User: The target is the Roadblock/LAMTOR2 domain-containing protein from the archaeon Thermofilum pendens, possibly just one domain of it: MSKPLVEIEELTTESVTKLLLSLGAERVAVFSEDWKLLFAHPTEEEGDSLKSIGASLSIFLDESSPWLFLRREERTVVLVKVEGAFIVVEGDIKPSDADLVVLLGRLLVE
The binder is a nanobody of 114 residues, and its starting sequence is: QVQLVETGGGLVQPGGSLRLSCTASGFTLSKYLNTWYRQAPGKQRELVAVILPGSGETNYTDSVRGRFTISRDNTKNMVYLQMNSLKPEDTAVYYCNVAGNDSWGQGTQVTVSS

The two are predicted to dock like this:
Amino acid sequence: MSKPLVEIEELTTESVTKLLLSLGAERVAVFSEDWKLLFAHPTEEEGDSLKSIGASLSIFLDESSPWLFLRREERTVVLVKVEGAFIVVEGDIKPSDADLVVLLGRLLVE
Amino acid sequence: QVQLVETGGGLVQPGGSLRLSCTASGFTLSKYLNTWYRQAPGKQRELVAVILPGSGETNYTDSVRGRFTISRDNTKNMVYLQMNSLKPEDTAVYYCNVAGNDSWGQGTQVTVSS
């Protein structure tokens, strides 16, 4: 399976999202701490659909474990907490790419 | 087609240093998110370090932070991993890659043993 490599001139929300997609992400959302949708891909409706699983998983985060990777069969959810926001990434993401997806998710807020 | 070659591995005592090099042909490394991964026997390949395009900002996994440094030389089209204060648990095959690329080189073996 070959996917096109993502060339990047600058890190933007668009280019970071493309990198996440190249790693198997299909839906990406950023929420405020009170779970208001701030950013979504591919659509607001699809991004907002991640709210319930993101909020449910967030109870397992703390300062020493500010992210979670949950994989069941062929679906993966990555939840990342940063100051002021939650990032939820969903797709078919390899466990070996979890750290990179977490890093890229944080870049969506910065 | 992307071709990445890792060099610089070897046998070193605990506390020692090595510098790994990643060379590329057919494309410009600075246009991509450059990564180093490692894989120890019986373990999953794991991320070690990244260097971002543009800014050159770096990030590291917790187990190597403060000991390893990723860098890039754009004029030579090379990426490096400087490894200091090496520990036996750093023993692994080290791979460089760019984010999203599914093809891996042969890697370079680093063995830390007394």
Where does the binder sit, and what holds it there?

Advisor: It covers a greasy patch of the target. Helices supply Leu19, Ser22, Leu23, Pro95, Ser96, Asp97, Asp99, Leu100, Leu103, Leu104 and Leu107, and loops add Leu5, Val6, Glu7, Ile8, Leu11 and Lys94. The binder's CDR1 and CDR3 lie along the Leu5 to Ile8 loop, while CDR2 reaches Ile8, Leu11, Leu103 and Leu107. Polar ties frame the patch: the binder's Tyr37 hydrogen-bonds to the target's Asp97, and its Asp102 forms a salt bridge with Lys94. Both the structures and the binding changes we discuss are computed, the latter from how a structure prediction model rates each variant's interface; nothing is measured. Numbering is sequential along each chain. A design replaces the current lead only if it is predicted to bind better.

User: Start with K31Y in CDR1. What is its impact on predicted binding strength?

Advisor: Lys31 makes a backbone-to-backbone hydrogen bond with the target's Ile8. With tyrosine there, predicted binding strength decreases. That hydrogen bond survives, and Tyr31 also rests against Glu7. The likely cost is the lysine's positive charge, which suits a loop carrying Glu7 and Glu9. The starting design remains the current lead.

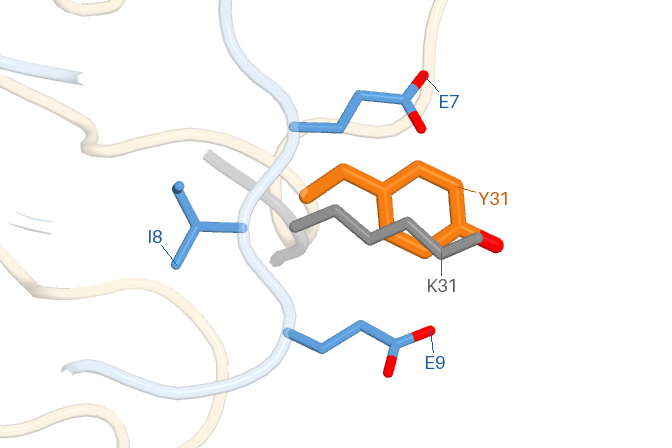
K31Y in close-up, with the old side chain gray, the new one orange and the target's Glu7, Ile8 and Glu9 blue. Dashes in these pictures mark polar contacts in a single prediction; some don't hold up in repeat predictions, and the text doesn't count them.

User: Next is K31T + E57Y + A99V, spanning all three CDRs. Is it predicted to be a weaker or a stronger partner?

Advisor: In the lead, Lys31 has its backbone bond to Ile8, Glu57 in CDR2 has no steady target contact, and Ala99 in CDR3 only grazes the target's Leu5, Leu19 and Leu100. The variant appears much weaker. Thr31 keeps the backbone bond and touches Glu7, Tyr57 finds nothing, and Val99 settles against Leu19, Leu23 and Leu100. Meanwhile the binder's Leu33 loses Leu100. Losing the lysine's charge may contribute, but three mutations together can't be separated.

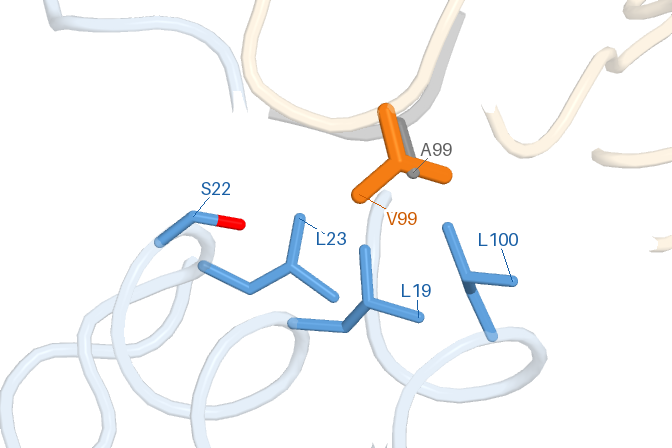
A99V in close-up, with the target's Leu19, Ser22, Leu23 and Leu100.

User: Rank P53I + A99G + G100Y against the current lead. Which is predicted to bind more strongly?

Advisor: Pro53 in CDR2 sits against the target's Ile8, while Ala99 and Gly100 in CDR3 make only light contact, Gly100 with Leu5, Ser22 and Leu23. The lead is predicted to bind far more strongly. The variant's placement on the target is too uncertain for its contacts to be read. Tyrosine's bulk at a glycine position is one suspect, though the mutations aren't separated.

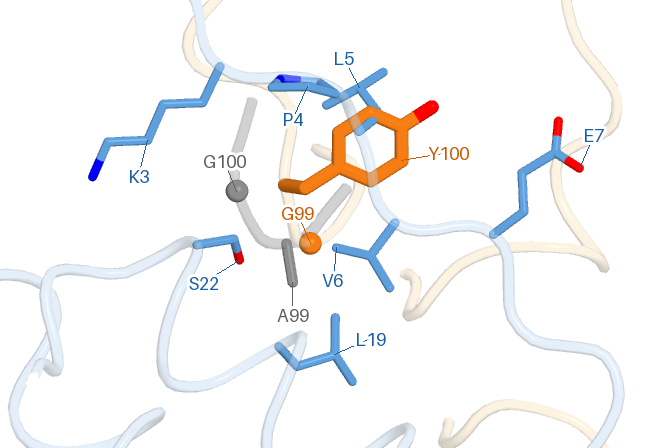
G100Y and A99G, with the variant laid onto the earlier design's pose, near the target's Lys3, Pro4, Leu5, Val6, Glu7, Leu19 and Ser22.

User: Judge L29F + E57D + A99P. Does predicted binding drop?

Advisor: Leu29 in CDR1 and Glu57 have no steady target contact, and Ala99 only skims the target's leucines. Yes, predicted binding drops. Phe29 and Asp57 still touch nothing. Pro99 gains Leu19, Leu23 and Leu100, but the neighboring Asn101 lets go of the target's Leu5. That trade doesn't tell us which mutation does the harm.

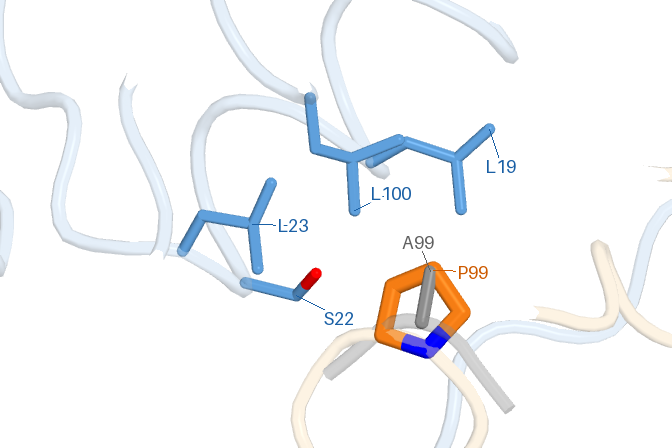
A99P in close-up, with the target's Leu19, Ser22, Leu23 and Leu100.

User: Is P53R, a single change in CDR2, predicted to improve on the current lead?

Advisor: Pro53 rests against the target's Ile8. No, arginine is a predicted step backward. Arg53 makes only passing contact with Glu9, Glu10 and Leu11, and the binder's Val2 loses Leu5. Opposite charges nearby should help, but they probably don't repay the lost hydrophobic contact when the arginine never settles.

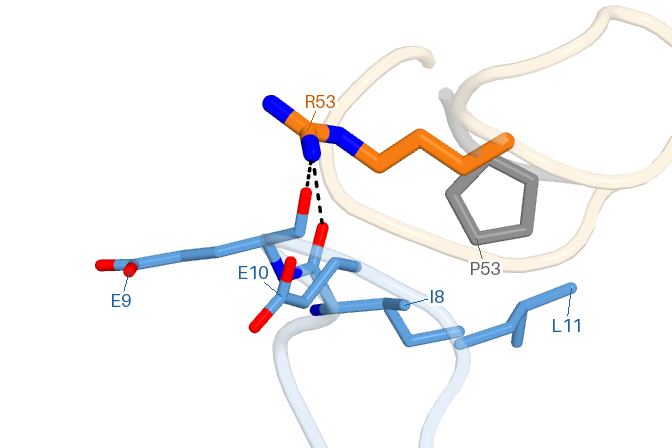
P53R in close-up, with the target's Ile8, Glu9, Glu10 and Leu11.

User: Hypothetically, would Y32M in CDR1 be predicted to help this binder hold the target, or to hurt it?

Advisor: Tyr32 lies against the target's Leu5, Val6 and Glu7 and hydrogen-bonds to Glu7. The prediction is neither: the two look about equal, so Y32M isn't carried forward. Met32 keeps Leu5 and Glu7 but loses the hydrogen bond. Elsewhere, the binder's Lys31 touches Glu7 and forms a salt bridge with Glu9, and Leu33 reaches Leu104. Those gains may offset the loss.

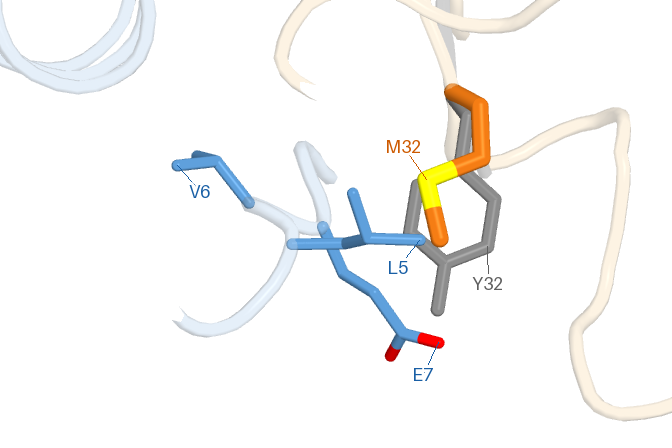
Y32M in close-up, with the target's Leu5, Val6 and Glu7.

User: What does Y32F + L33V + T35F, all in CDR1, do to predicted binding strength?

Advisor: Tyr32 has the contacts just described, Leu33 rests against the target's Leu100, and Thr35 lightly touches that same leucine. Predicted binding strength falls sharply. The model can't place this variant reliably, so no new contacts can be described, and the blame can't be divided among the three.

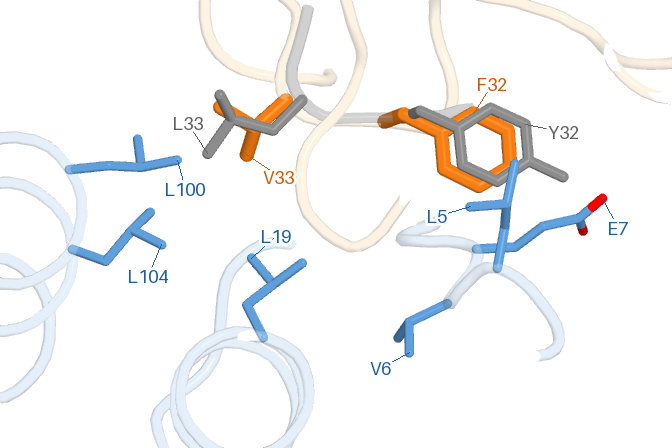
Y32F and L33V in close-up, with the target's Leu5, Val6, Glu7, Leu19, Leu100 and Leu104.

User: Is Y32I + V50W + G100N predicted to be a weaker or a stronger partner?

Advisor: Tyr32 covers the Leu5 to Glu7 stretch, Val50 in CDR2 lightly meets the target's Leu100 and Leu103, and Gly100 grazes Leu5, Ser22 and Leu23. Much weaker, it appears. Again the pose is unreliable. Tryptophan and asparagine are both larger than what they replace, so crowding is possible but unproven.

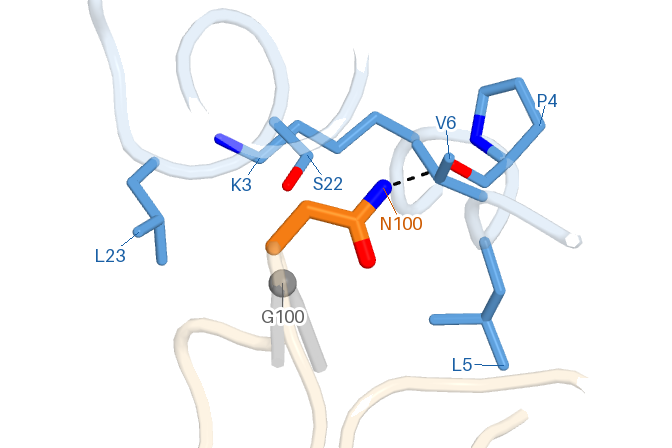
G100N in close-up, with the target's Lys3, Pro4, Leu5, Val6, Ser22 and Leu23.

User: How does K31L + P53L + G100T rank against the current lead?

Advisor: Lys31 holds the target's Ile8 through its backbone, Pro53 sits on that same isoleucine, and Gly100 has its light contacts. The lead is predicted to be far stronger. The variant has no dependable placement. Leucine at 31 removes a positive charge near glutamates, which may matter, but the other two changes are equally open to suspicion.

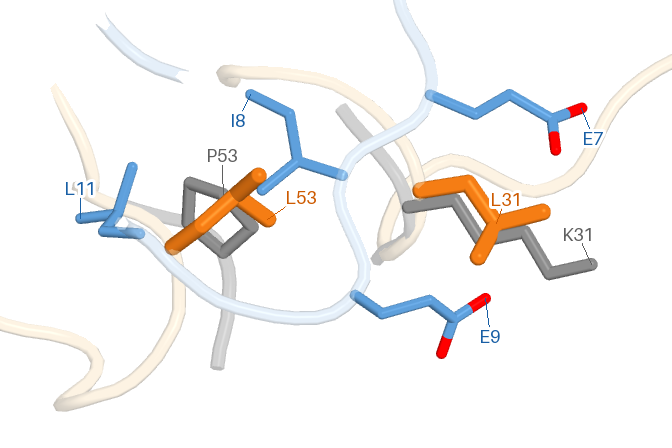
P53L and K31L, with the variant laid onto the earlier design's pose, near the target's Glu7, Ile8, Glu9 and Leu11.

User: Judge K31D + E57W + A99V. Does predicted binding drop?

Advisor: Lys31 has its backbone bond to Ile8, Glu57 touches nothing steadily, and Ala99 skims the target's leucines. Yes, it drops a long way. Asp31 keeps the backbone bond but puts a negative charge beside the target's Glu7, a likely source of repulsion. Trp57 finds no steady contact. Val99 reaches Leu19, Leu23 and Leu100, and Val50 gains Leu103, while the binder's Val2 loses Leu5 and its Leu33 loses Leu100.

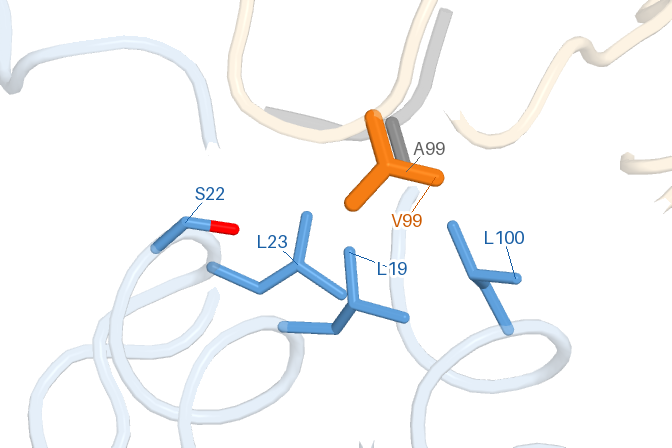
A99V in close-up, here alongside K31D and E57W, with the target's Leu19, Ser22, Leu23 and Leu100.

User: Is N101I in CDR3 predicted to be an improvement?

Advisor: Asn101 sits against the target's Leu5. No, it is a large predicted step backward. Yet Ile101 still touches Leu5, and the binder's Asp102 even gains contact with the target's Ser2. The contacts don't explain the size of this loss.

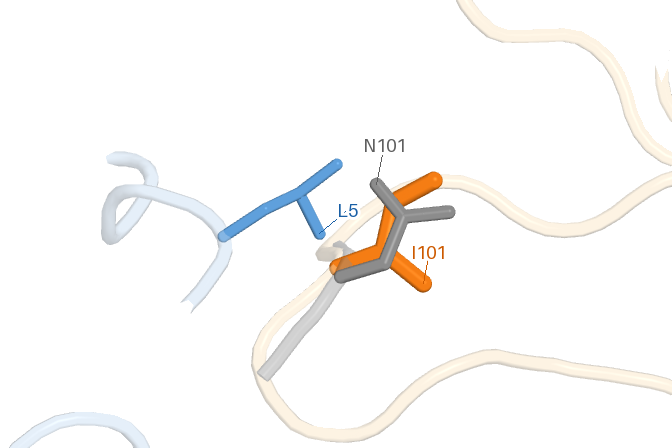
N101I in close-up, with the target's Leu5.

User: Hypothetically, would V50L + G100Y + N101W make the binder better or worse?

Advisor: Val50 lightly meets Leu100 and Leu103, Gly100 grazes Leu5, Ser22 and Leu23, and Asn101 rests on the target's Leu5. Far worse, according to the prediction, and with no trustworthy pose. All three replacements are larger, so crowding is a reasonable guess, but no single one can be blamed.

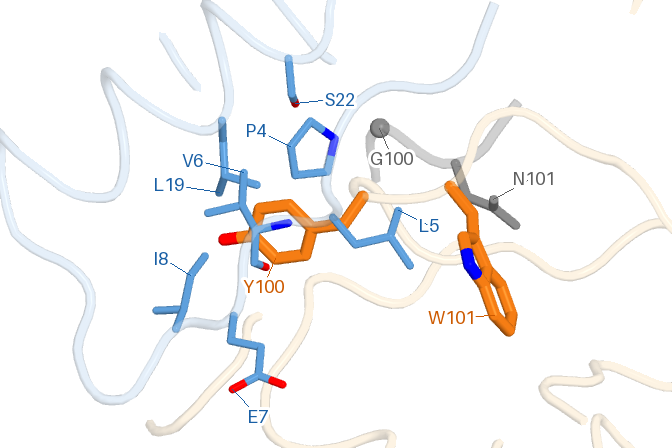
G100Y and N101W, with the variant laid onto the earlier design's pose, near the target's Pro4, Leu5, Val6, Glu7, Ile8, Leu19 and Ser22.

User: What is the predicted impact of L52E + A99P + G100Q?

Advisor: Leu52 in CDR2 lies against the target's Leu11 and Leu107, while Ala99 and Gly100 make light contacts. Predicted binding strength decreases greatly, and the placement is again unreliable. Glutamate's charge is a poor match for two leucines, which may be part of it, but the combination hides each share.

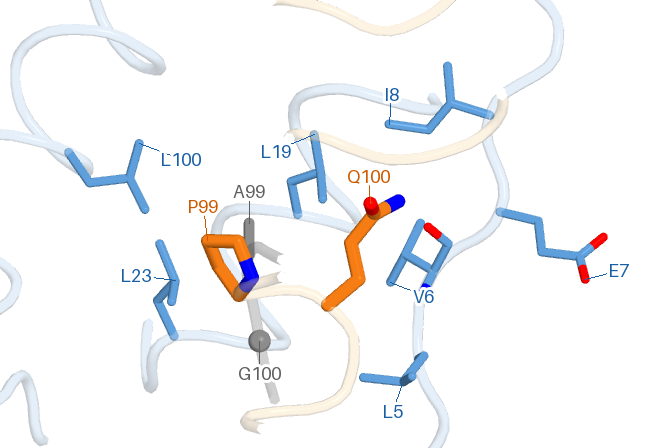
G100Q and A99P, with the variant laid onto the earlier design's pose, near the target's Leu5, Val6, Glu7, Ile8, Leu19, Leu23 and Leu100.

User: Is E57W + T58S + A99V predicted to be weaker or stronger?

Advisor: Glu57 and Thr58 in CDR2 have no steady target contact, and Ala99 only skims Leu5, Leu19 and Leu100. Stronger, it appears. Trp57 now lies against the target's Leu11 and Leu107, Val99 against Leu19, Leu23 and Leu100, and Lys31 touches Glu7. Ser58 remains without contact. Some contacts go: Val2 with Leu5, Leu33 with Leu100, Pro53 with Ile8. Added hydrophobic cover probably helps, but E57W and A99V also appear beside K31D in a much weaker design, so they don't guarantee success. All three mutations carry forward in the new current lead.

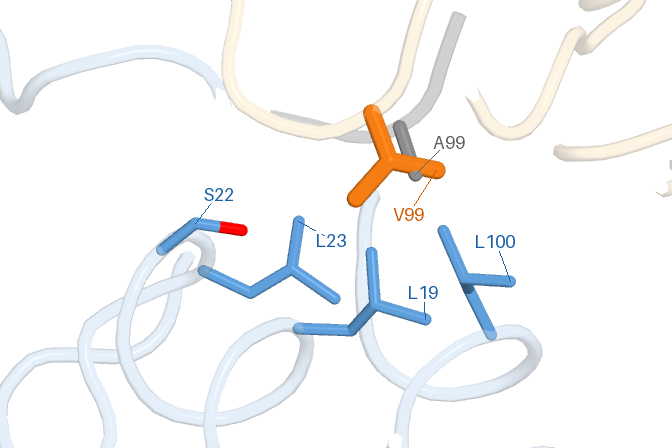
A99V in close-up, here alongside E57W and T58S, with the target's Leu19, Ser22, Leu23 and Leu100.

User: Rank L52V against this new lead. Which is predicted to bind more strongly?

Advisor: Leu52 now touches the target's Ile8, Glu10 and Leu11. The lead is predicted to bind more strongly. Val52 keeps only Leu11, although the binder's Phe27 gains Leu5 and Pro53 regains Ile8. With losses and gains together, the contacts don't settle the cause.

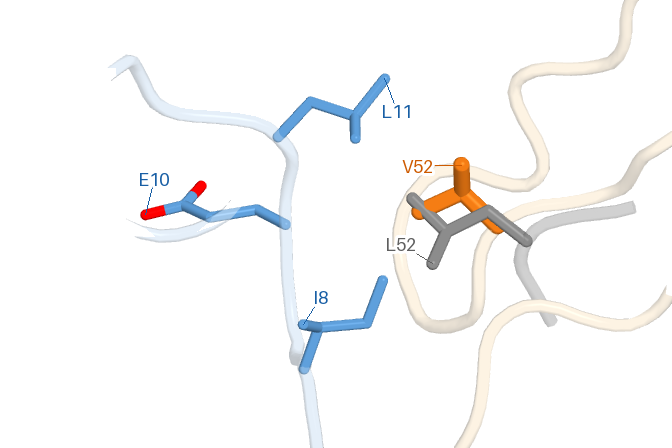
L52V in close-up, with the target's Ile8, Glu10 and Leu11.

User: Judge G56D, also in CDR2. Does predicted binding drop?

Advisor: Gly56 has no steady target contact. No, predicted binding climbs. Asp56 has no steady contact either, so the interface offers no explanation. G56D joins the current lead.

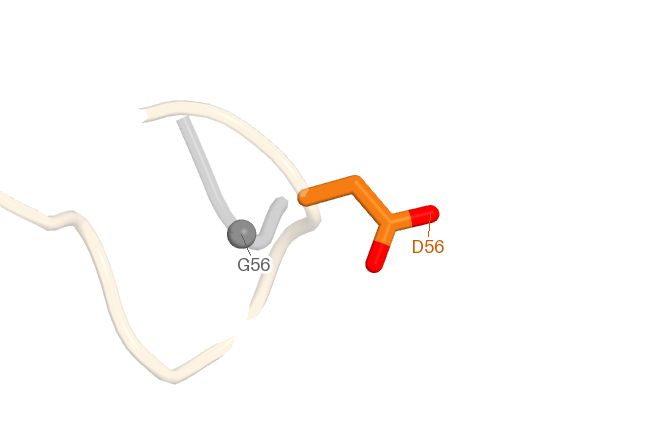
G56D in close-up, with no target residue near enough to be drawn.

User: Is L52S predicted to improve on that lead?

Advisor: Leu52 touches Ile8, Glu10 and Leu11. Yes, an improvement is predicted. Ser52 only brushes the target's Leu11, while the binder's Val50 gains Leu100 and Pro53 gains Ile8. A small polar side chain seems tolerable here, but the weaker valine variant also regained the Pro53 contact, so that alone can't be the reason. L52S carries forward.

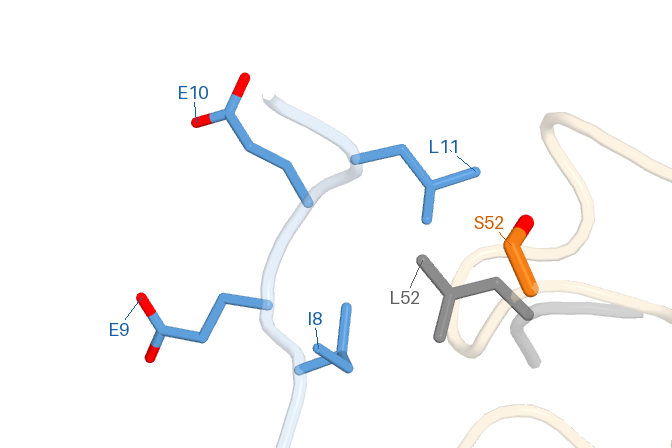
L52S in close-up, with the target's Ile8, Glu9, Glu10 and Leu11.

User: Hypothetically, would F27M + Y32K + V99A make this lead better or worse?

Advisor: Phe27 in CDR1 rests on the target's Leu5, Tyr32 covers Leu5, Val6 and Glu7, and Val99 sits among Leu19, Leu23 and Leu100. Far worse, the prediction says. The pose shifts: Met27 and Lys32 have no steady contact, and Ala99 only grazes Leu23, Asp97 and Leu100. Lys31 loses Glu7 and its backbone bond to Ile8, and Tyr37 loses its hydrogen bond to Asp97. The binder's Leu33 gains Leu23 and Leu100, and Thr35 gains Leu100. Losing aromatic and hydrophobic cover is a likely factor, though it can't be pinned to one position.

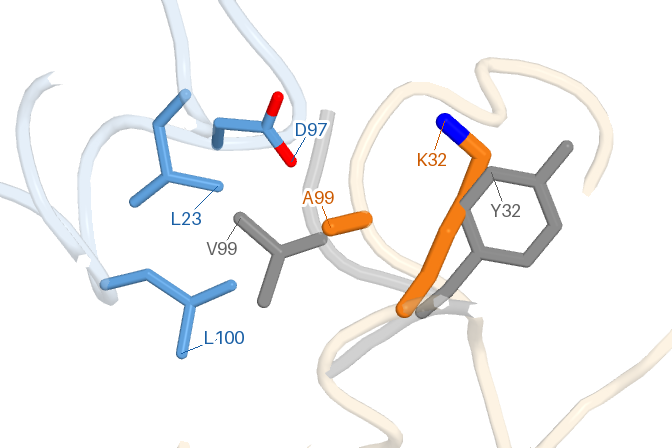
V99A and Y32K, with the old binder laid onto the new pose, near the target's Leu23, Asp97 and Leu100.

User: And what impact does F27Y + Y32R + V99I have?

Advisor: The same three residues change, with the same starting contacts. Predicted binding strength decreases greatly. Still, Tyr27 keeps Leu5, and Ile99 keeps Leu19, Leu23 and Leu100. Arg32 touches Val6 and Glu7, forms a salt bridge with Glu7, and its side chain hydrogen-bonds to the backbone of Leu5 and Val6. The binder's Gln44 also gains a hydrogen bond to Pro95's backbone and contact with Ser96. On contacts alone this looks rich, so they don't explain the loss.

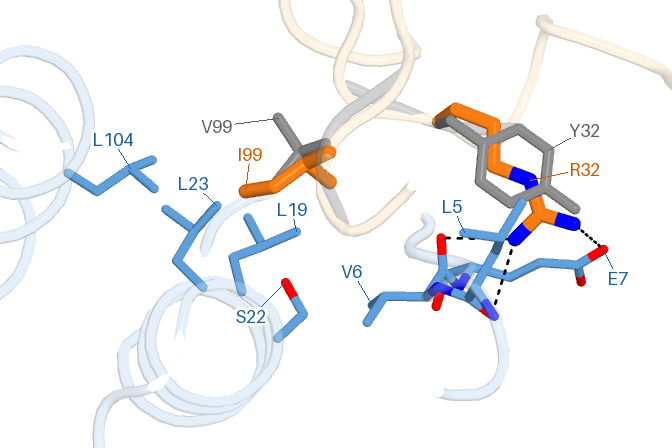
V99I and Y32R in close-up, with the target's Leu5, Val6, Glu7, Leu19, Ser22, Leu23 and Leu104.

User: Which design ends up best, and what does this target want from a binder?

Advisor: The best is the lead carrying L52S + G56D + E57W + T58S + A99V, predicted to bind far more strongly than the start, with a confidently modelled interface: QVQLVETGGGLVQPGGSLRLSCTASGFTLSKYLNTWYRQAPGKQRELVAVISPGSDWSNYTDSVRGRFTISRDNTKNMVYLQMNSLKPEDTAVYYCNVVGNDSWGQGTQVTVSS

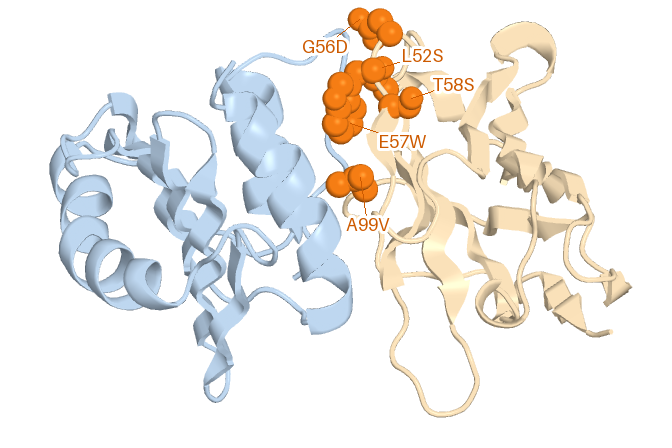
The whole final complex, with the target pale blue, the binder pale orange and the side chains that differ from the start as orange spheres.

The predictions favor greasy cover over the target's leucines, framed by a few well-placed charges. In CDR1, they favor Phe27 and Tyr32 along the Leu5 to Glu7 loop. Methionine at 32 is about as good in the starting design, while other replacements at either position appear only in losing combinations. Lysine suits position 31 beside the target's glutamates: tyrosine alone is weaker, and threonine, leucine and aspartate all occur in much weaker combinations.

In CDR2, Pro53 meets Ile8, and arginine there is weaker. Trp57 can cover Leu11 and Leu107, though its benefit isn't isolated. Position 52 favors serine over leucine in the later lead, but not valine, so size alone is no guide. Asp56 helps without touching the target, for reasons the contacts leave open.

In CDR3, a mid-sized hydrophobic residue at 99, such as valine, fills the space among Leu19, Leu23 and Leu100, though it can't rescue a poor combination. Keep Gly100: every replacement coincides with an unreliable pose, always with other changes present. Keep Asn101 too, since isoleucine alone is much weaker. Asp102 with Lys94 and Tyr37 with Asp97 supply the polar frame and are worth preserving, though neither is tested directly. Above all, avoid negative charge near Glu7, a likely though not isolated cause of loss, and don't judge a design by its contact list alone.